# Mutating a minibinder against RraB

The surface this minibinder covered had two parts: an exposed β-strand edge and, beside it, a helical stretch mixing acidic and hydrophobic side chains. The target was the ribonuclease E inhibitor RraB from an unclassified Amnibacterium.

Target sequence: MAVPIEETLPEPERGAAPADWVAENLAELEEMNGDTAESVAGDATGAVRIEFAFAAQDQDIADELAEYLETEGDYEVDVRSPETEVDEWSVHGTTPEVTVTAAGLDDWVRTMLIAGWAHGRSRLDGWSALFD

Starting binder, 79 residues: RRVQVGLKRVPADLDDPELVERLRRNARAFGNPTDRPLSPYYYEVTLRVERADGRWRSALLFVDSPAIHRRFLRAFLAQ

Predicted starting complex, target first:
């Protein structure tokens, strides 16, 4: 049985983001995530894997974030070097098989934003999933 | 049917006139005010729906408001 997405990753111990960072960056995402989940996952009966990506300031930060995600979340994670001088290091990952609700997705996105902040202020670039 | 959804938060380069025009055009198309200050972020919404014949119907939309996202999502999935 797949686990709820919001139970896959604990909130980072050292990484509480400033309250204004969280408030400014989460309100619109939570609403849009909820609308998306209600539209495609509200009646979902199967497990999915969620793909995600962060942008990180340098390789050390990307490696630190990747290790956190692999160790605490059992996520499959790949650190990628910039493709051009103007691109950023990136941390691409995939969750285990999970179940998704609107509230769970919002909780997960909040946790991911906090994780990025805690690890070099890495920016969550987004997520995608294939619902069946 | 299979449905792929993606939501990407993108920093807005507000010095890029082509991006600014696209955001304003999208706001007009969905009935939003076009003269308000633009957000430092916008959202790329990716949707793909597998049709019965195995081909995919896809859409990519740049949005800066949850209301536009909800209306687009509803319209796209209803087709």
């Amino acid at each position: 049985m797949a686990v709820p997405i919001e139970e896959t990753l604990p909130e980072p111990e050292r990484g509480a983001a400033p309250a204004d960072w969280v408030a400014e960056n989460l309100a619109e995402l939570e609403e849009m995530n909820g609308d998306t989940a209600e539209s495609v996952a509200g009646d979902a009966t199967g497990a999915v894997r969620i793909e995600f990506a962060f942008a990180a300031q340098d390789q050390d930060i990307a490696d630190e974030l990747a290790e956190y995600l692999e160790t605490e979340g059992d996520y499959e994670v790949d650190v990628r070097s910039p493709e051009t001088e103007v691109d950023e290091w990136s941390v691409h990952g995939t969750t285990p098989e999970v179940t998704v609700t609107a509230a769970g997705l919002d909780d997960w996105v909040r946790t991911m934003l906090i994780a990025g902040w805690a690890h070099g202020r890495s920016r969550l670039d987004g997520w995608s999933a294939l619902f069946d | 049917r299979r449905v792929q959804v993606g939501l990407k938060r993108v920093p807005a380069d507000l010095d890029d006139p082509e991006l600014v025009e696209r955001l304003r055009r999208n706001a007009r198309a969905f009935g939003n005010p076009t003269d308000r200050p633009l957000s430092p972020y916008y959202y790329e919404v990716t949707l793909r729906v597998e049709r019965a014949d195995g081909r995919w119907r896809s859409a990519l939309l740049f949005v800066d408001s949850p209301a536009i996202h909800r209306r687009f999502l509803r319209a796209f999935l209803a087709q």

The binder's first strand paired with the target's strand edge, while its second strand and second helix faced the helical stretch. All structures and binding effects here were computed, not measured. Each round changed the baseline, meaning the best design so far.

## Round 1: Y41Q

Let's talk about Y41Q, which left predicted binding about the same. Tyr41, on the binder's second strand, only grazed target Arg123, and glutamine only grazed target Glu28. Neither seemed to contribute much, and tyrosine stayed.

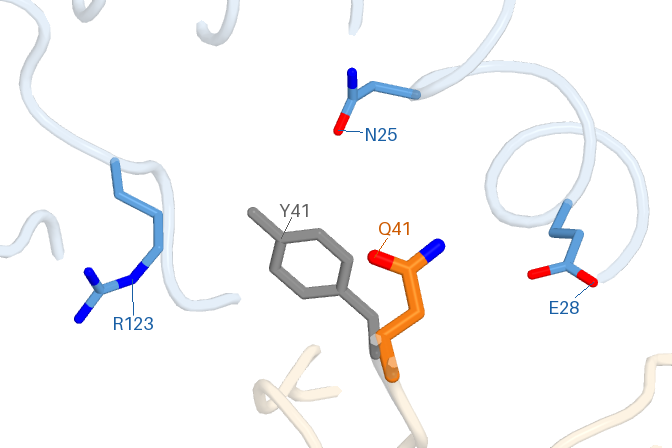
Y41Q near target Asn25, Glu28 and Arg123, with the old side chain gray, the new one orange and target residues blue. These views use one predicted model apiece and draw its polar contacts as dashes; the description keeps to bonds found in a majority of the models.

## Round 2: Y43V

Y43V probably impaired binding, according to the prediction. On the same strand, Tyr43 had hydrogen-bonded to target Glu28 and rested against Glu28 and Met32. The valine variant could not be placed reliably, though such a short side chain with no hydroxyl would be unlikely to do both jobs. Tyrosine was kept.

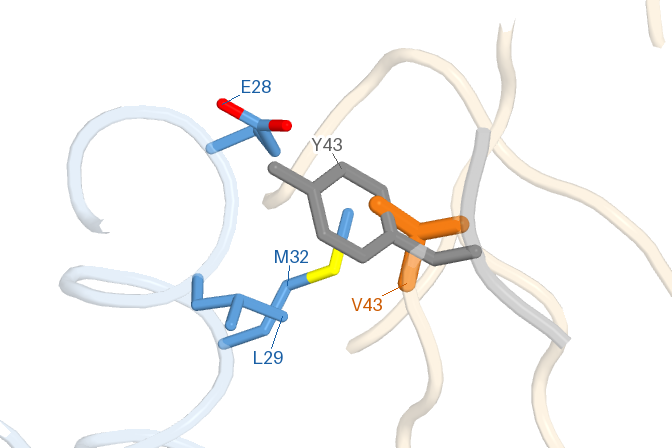
Y43V with target Glu28, Leu29 and Met32.

## Round 3: N32V

Upon N32V, the complex was predicted to form far more readily. Neither asparagine nor valine at this binder loop position held a lasting contact with the target, and binder Val5 lost its packing against target Trp127. The contacts did not explain the gain. N32V entered the baseline.

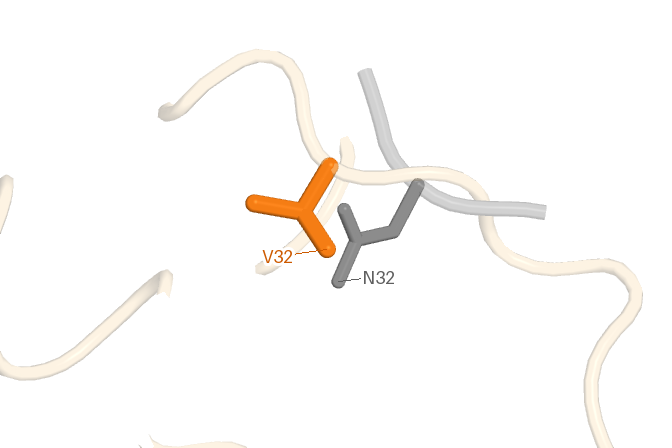
N32V, with no target residue near enough to draw.

## Round 4: R70K

With R70K, recognition of the target was expected to continue essentially unaltered. Arg70, on the binder's second helix, had formed salt bridges with target Glu31 and Asp35, whereas lysine merely lay against Asp35. Binder Pro11 also left target Arg123, but a new hydrogen bond from binder His69 to target Thr36 may have compensated. Arginine stayed.

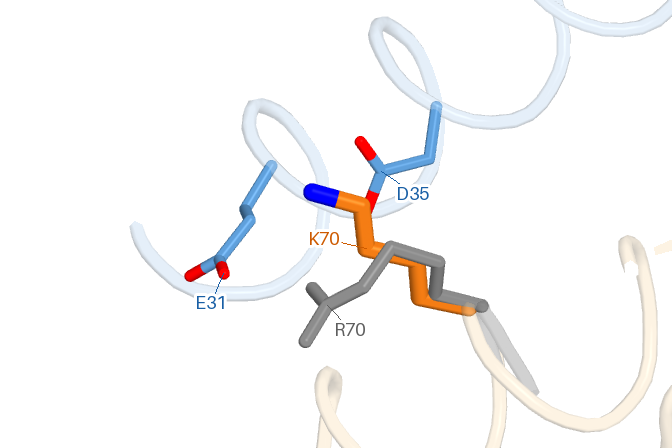
R70K with target Glu31 and Asp35.

## Round 5: L77Q

What was modeled here was L77Q, and it appeared to impair binding severely. Leu77, late in the binder's second helix, had leaned on target Ser39. No dependable pose emerged for glutamine, so a need for nonpolar packing here remained an inference. The mutation was dropped.

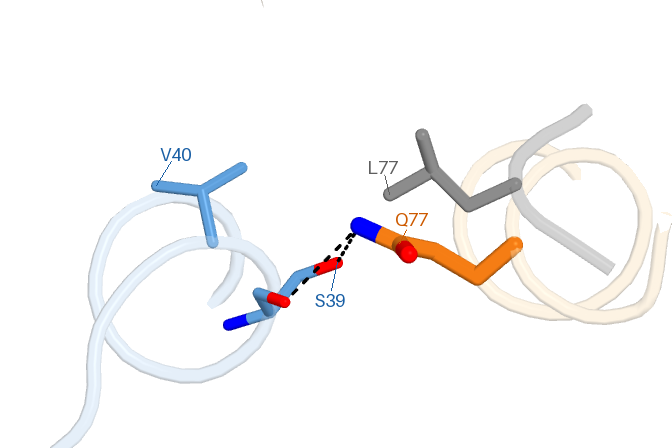
L77Q with target Ser39 and Val40.

## Round 6: P66R

The computed binding call for P66R was a loss. Pro66, in the binder's second helix, had nestled against target Glu28, Glu31 and Met32. Arginine kept only the Glu31 packing and added salt bridges to Glu31 and Asp35.

Although binder His69 gained a hydrogen bond to target Thr36, binder Tyr43 lost its bond to target Glu28, and binder Arg70 its bridge to target Glu31. The new charge seemed to come at its neighbors' expense, and proline stayed.

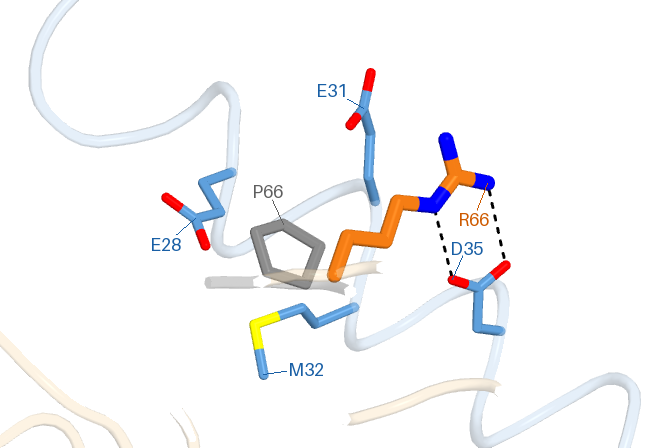
P66R with target Glu28, Glu31, Met32 and Asp35.

## Round 7: P11N

Let's talk about P11N, which hurt predicted binding. Pro11, on the binder's first strand, had sat against target Arg123, while asparagine found no stable partner. Losing that contact, or proline's backbone rigidity, could have been responsible. The baseline stood.

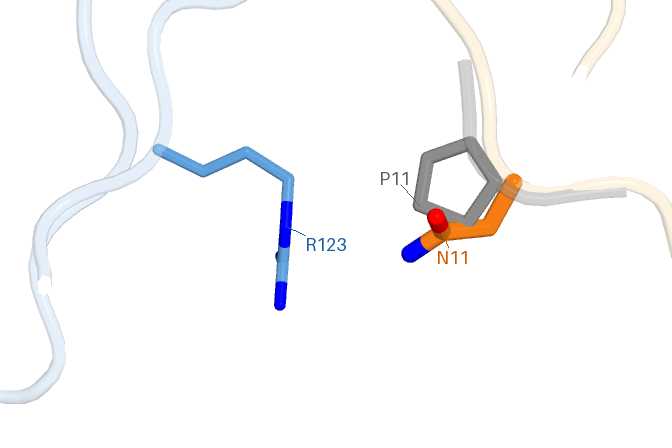
P11N with target Arg123.

## Round 8: R2K

R2K probably made no difference to modeled binding. Early in the binder's first strand, Arg2 had touched target Leu130 and Asp132. Lysine kept the Asp132 contact and the positive charge, which apparently sufficed. Arginine was retained.

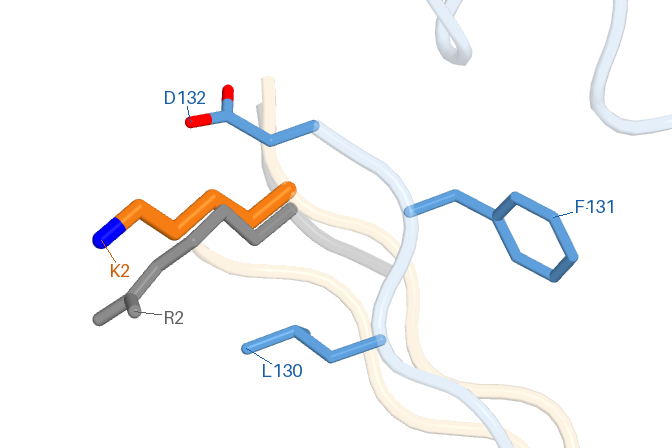
R2K with target Leu130, Phe131 and Asp132.

## Round 9: L7I

Upon L7I, the complex was predicted to form more readily. Leu7, on the binder's first strand, had contacted target Met32 and made a backbone hydrogen bond with target Trp127. Isoleucine preserved both and also packed against Trp127, while binder His69 gained hydrogen bonds to target Thr36 and the Met32 backbone.

β-branched residues suit strands, and this one plausibly fitted the hydrophobic patch better. L7I joined N32V in the baseline.

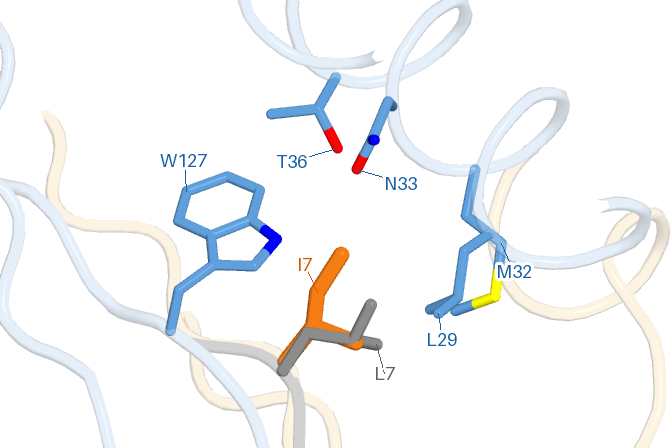
L7I with target Leu29, Met32, Asn33, Thr36 and Trp127.

## Round 10: P66N

With P66N, recognition was expected to deteriorate sharply. Asparagine hydrogen-bonded to target Glu31 and Asp35 and still touched Glu31 and Met32, but gave up proline's contact with Glu28. Farther off, binder Gln4 and Val5 lost hydrogen bonds to target Ser128, and binder Pro11 left target Arg123. This suggested that the binder had shifted, and proline was kept.

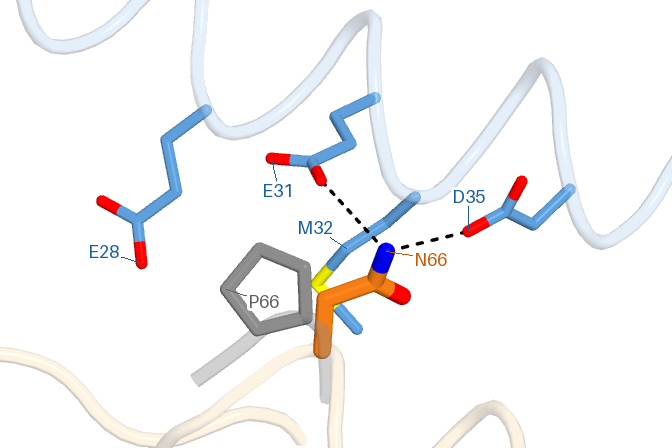
P66N with target Glu28, Glu31, Met32 and Asp35.

## Round 11: H69L

The mutation modeled next was H69L, and it appeared to weaken binding greatly. His69, on the binder's second helix, had pressed against target Met32 while hydrogen-bonding to its backbone and to target Thr36. Leucine could offer only the packing.

Binder Val5 regained target Trp127, but the bonds to target Ser128 disappeared, as did binder Arg2's contact with target Leu130. Histidine's polar ring seemed important, and it stayed.

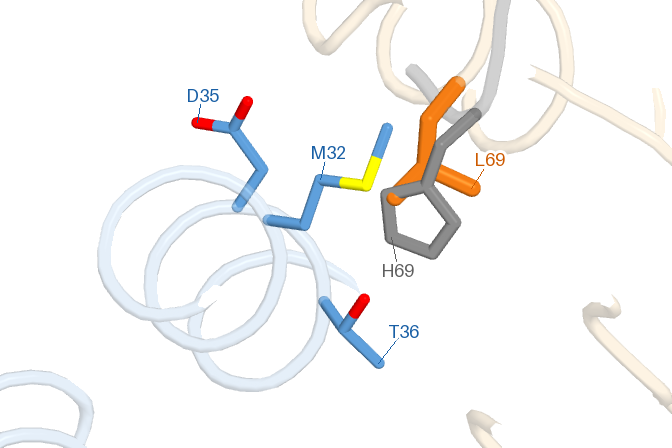
H69L with target Met32, Asp35 and Thr36.

## Round 12: Q4Y

The computed binding call for Q4Y was a gain. Gln4, on the binder's first strand, had hydrogen-bonded to target Ser128 and touched target Leu130. Tyrosine also bonded to Ser128 and moved its packing onto that serine. Its broad ring may have covered the strand better, outweighing the loss of binder Val5's backbone bond to Ser128. Q4Y was carried forward.

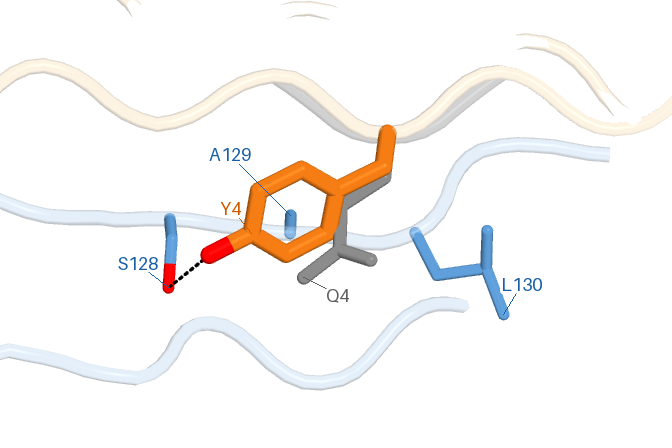
Q4Y with target Ser128, Ala129 and Leu130.

## Round 13: P66N

Let's talk about P66N on the Tyr4 baseline, where it badly hurt predicted binding. Asparagine now only brushed target Glu28, replacing proline's fit against Glu28, Glu31 and Met32. Binder Arg9, Pro11 and Trp56 lost packing against target Asn25, Arg123 and Leu130, respectively, though binder Val5 regained target Trp127. Proline seemed to help seat the whole binder and was retained.

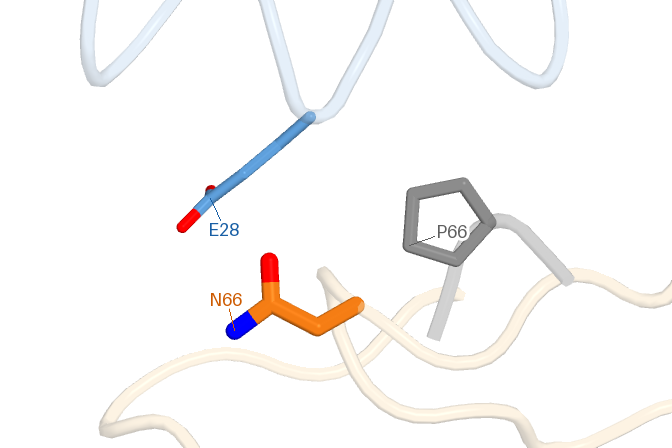
P66N with target Glu28, the old binder superimposed on the new pose.

## Round 14: V3I

V3I probably made no difference to computed binding. At this first-strand position, both residues rested on target Val40 and shared a backbone hydrogen bond with target Phe131. The extra carbon found no new partner, and valine stayed.

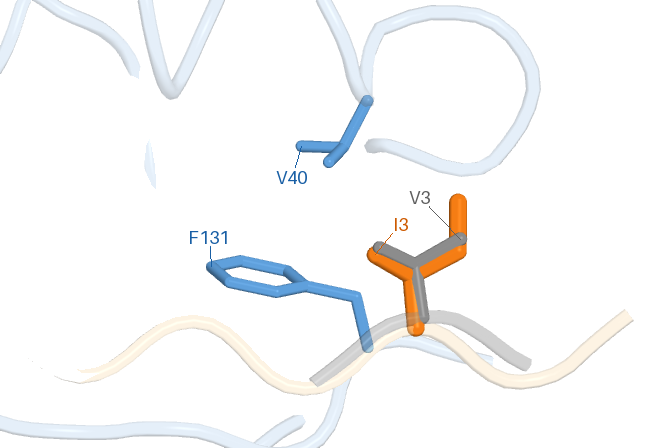
V3I with target Val40 and Phe131.

## Round 15: N26S

Upon N26S, the complex was predicted to form about as readily. That fitted a site on the binder's first helix where neither residue consistently reached the target. The baseline was unchanged.

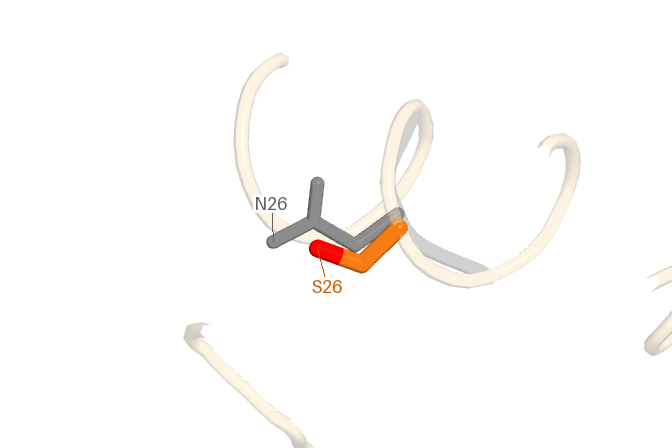
N26S, with no target residue within drawing range.

## Round 16: K8R

With K8R, recognition was expected to continue much as before. Lysine and arginine alike only skimmed target Asp125 and Gly126 from the binder's first strand, and the charge was conserved. Lysine remained.

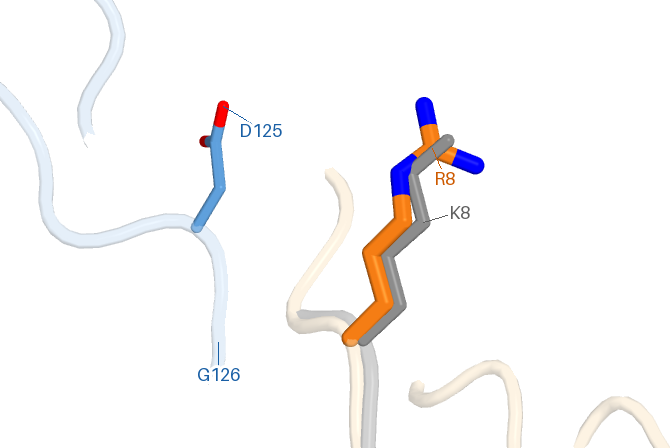
K8R with target Asp125 and Gly126.

## Round 17: W56I

What was modeled in this case was W56I, and it appeared to impair binding heavily. Trp56, on the binder's third strand, had lain against target Leu130, which the smaller isoleucine apparently could not reach. Binder Arg2 gained a salt bridge to target Asp132, and binder Tyr4 and Val5 gained packing with target Ala129 and Trp127, but these did not compensate. Tryptophan stayed.

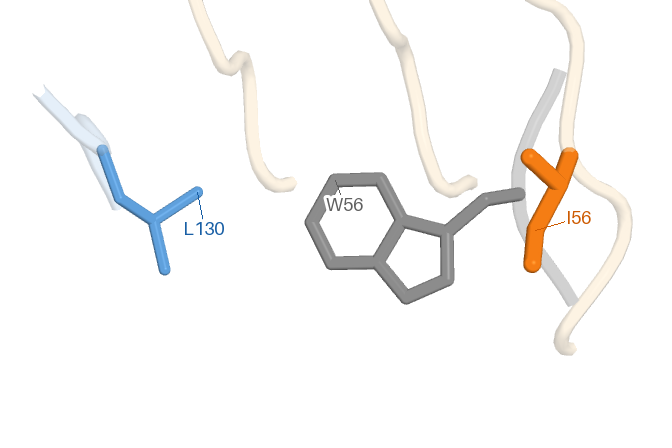
W56I with target Leu130.

## Round 18: R1N

The computed binding call for R1N was no appreciable change. At the binder's N-terminus, either residue made only glancing contact with target Phe131 and Asp132. Binder Leu77 lost its contact with target Ser39 at no evident cost, so that contact alone probably did not explain the L77Q result. R1N was not adopted.

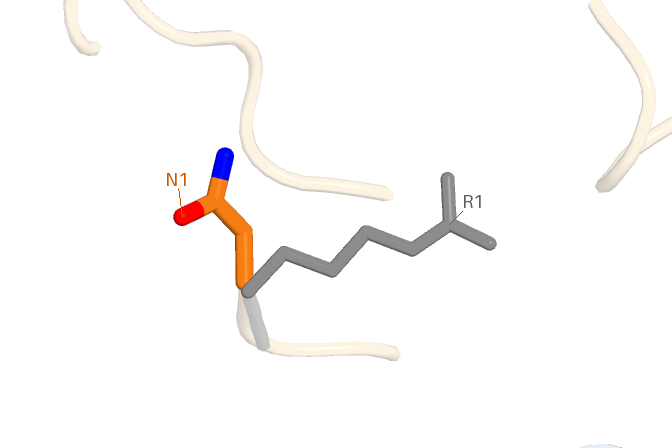
R1N with target Phe131 and Asp132.

## The final design: Q4Y, L7I and N32V

The best design carried these three mutations and was predicted to bind far better than the start, with a confidently modeled interface.

Final sequence: RRVYVGIKRVPADLDDPELVERLRRNARAFGVPTDRPLSPYYYEVTLRVERADGRWRSALLFVDSPAIHRRFLRAFLAQ

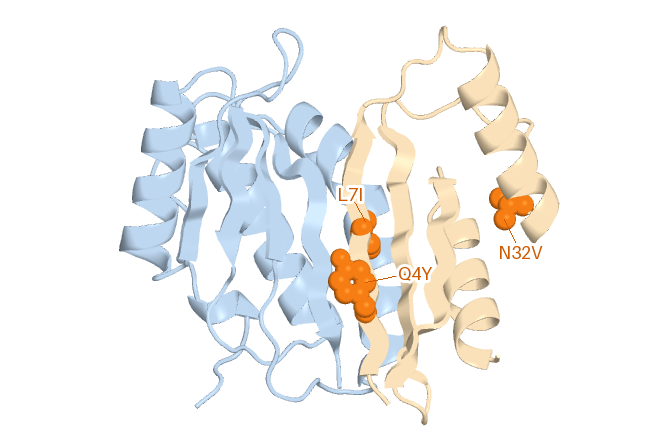
The whole final complex, with the target pale blue, the binder pale orange and side chains that differ from the start as orange spheres.

## What this target wanted from a binder

The predictions favored a strand pairing binder Val3, Val5, Ile7 and Arg9 with the backbone of target Phe131, Ala129, Trp127 and Asp125. Around it, they preferred isoleucine at binder position 7 against target Met32 and Trp127, tyrosine at 4 on target Ser128, proline at 11 on target Arg123, and tryptophan at 56 on target Leu130.

Against the helical stretch, they favored binder Tyr43 and His69, each combining packing with hydrogen bonding, along with compact Pro66 and nonpolar Leu77. Valine at binder position 32 brought the largest predicted gain, for reasons the contacts left open.

Conservative swaps at binder positions 2, 3, 8 and 70 mattered little, as did the changes at 1, 26 and 41. The predictions argued against shrinking Tyr43 or Trp56, making His69 nonpolar or Leu77 polar, and trading either interface proline for a polar residue, even one that formed new bonds with the target's acidic side chains.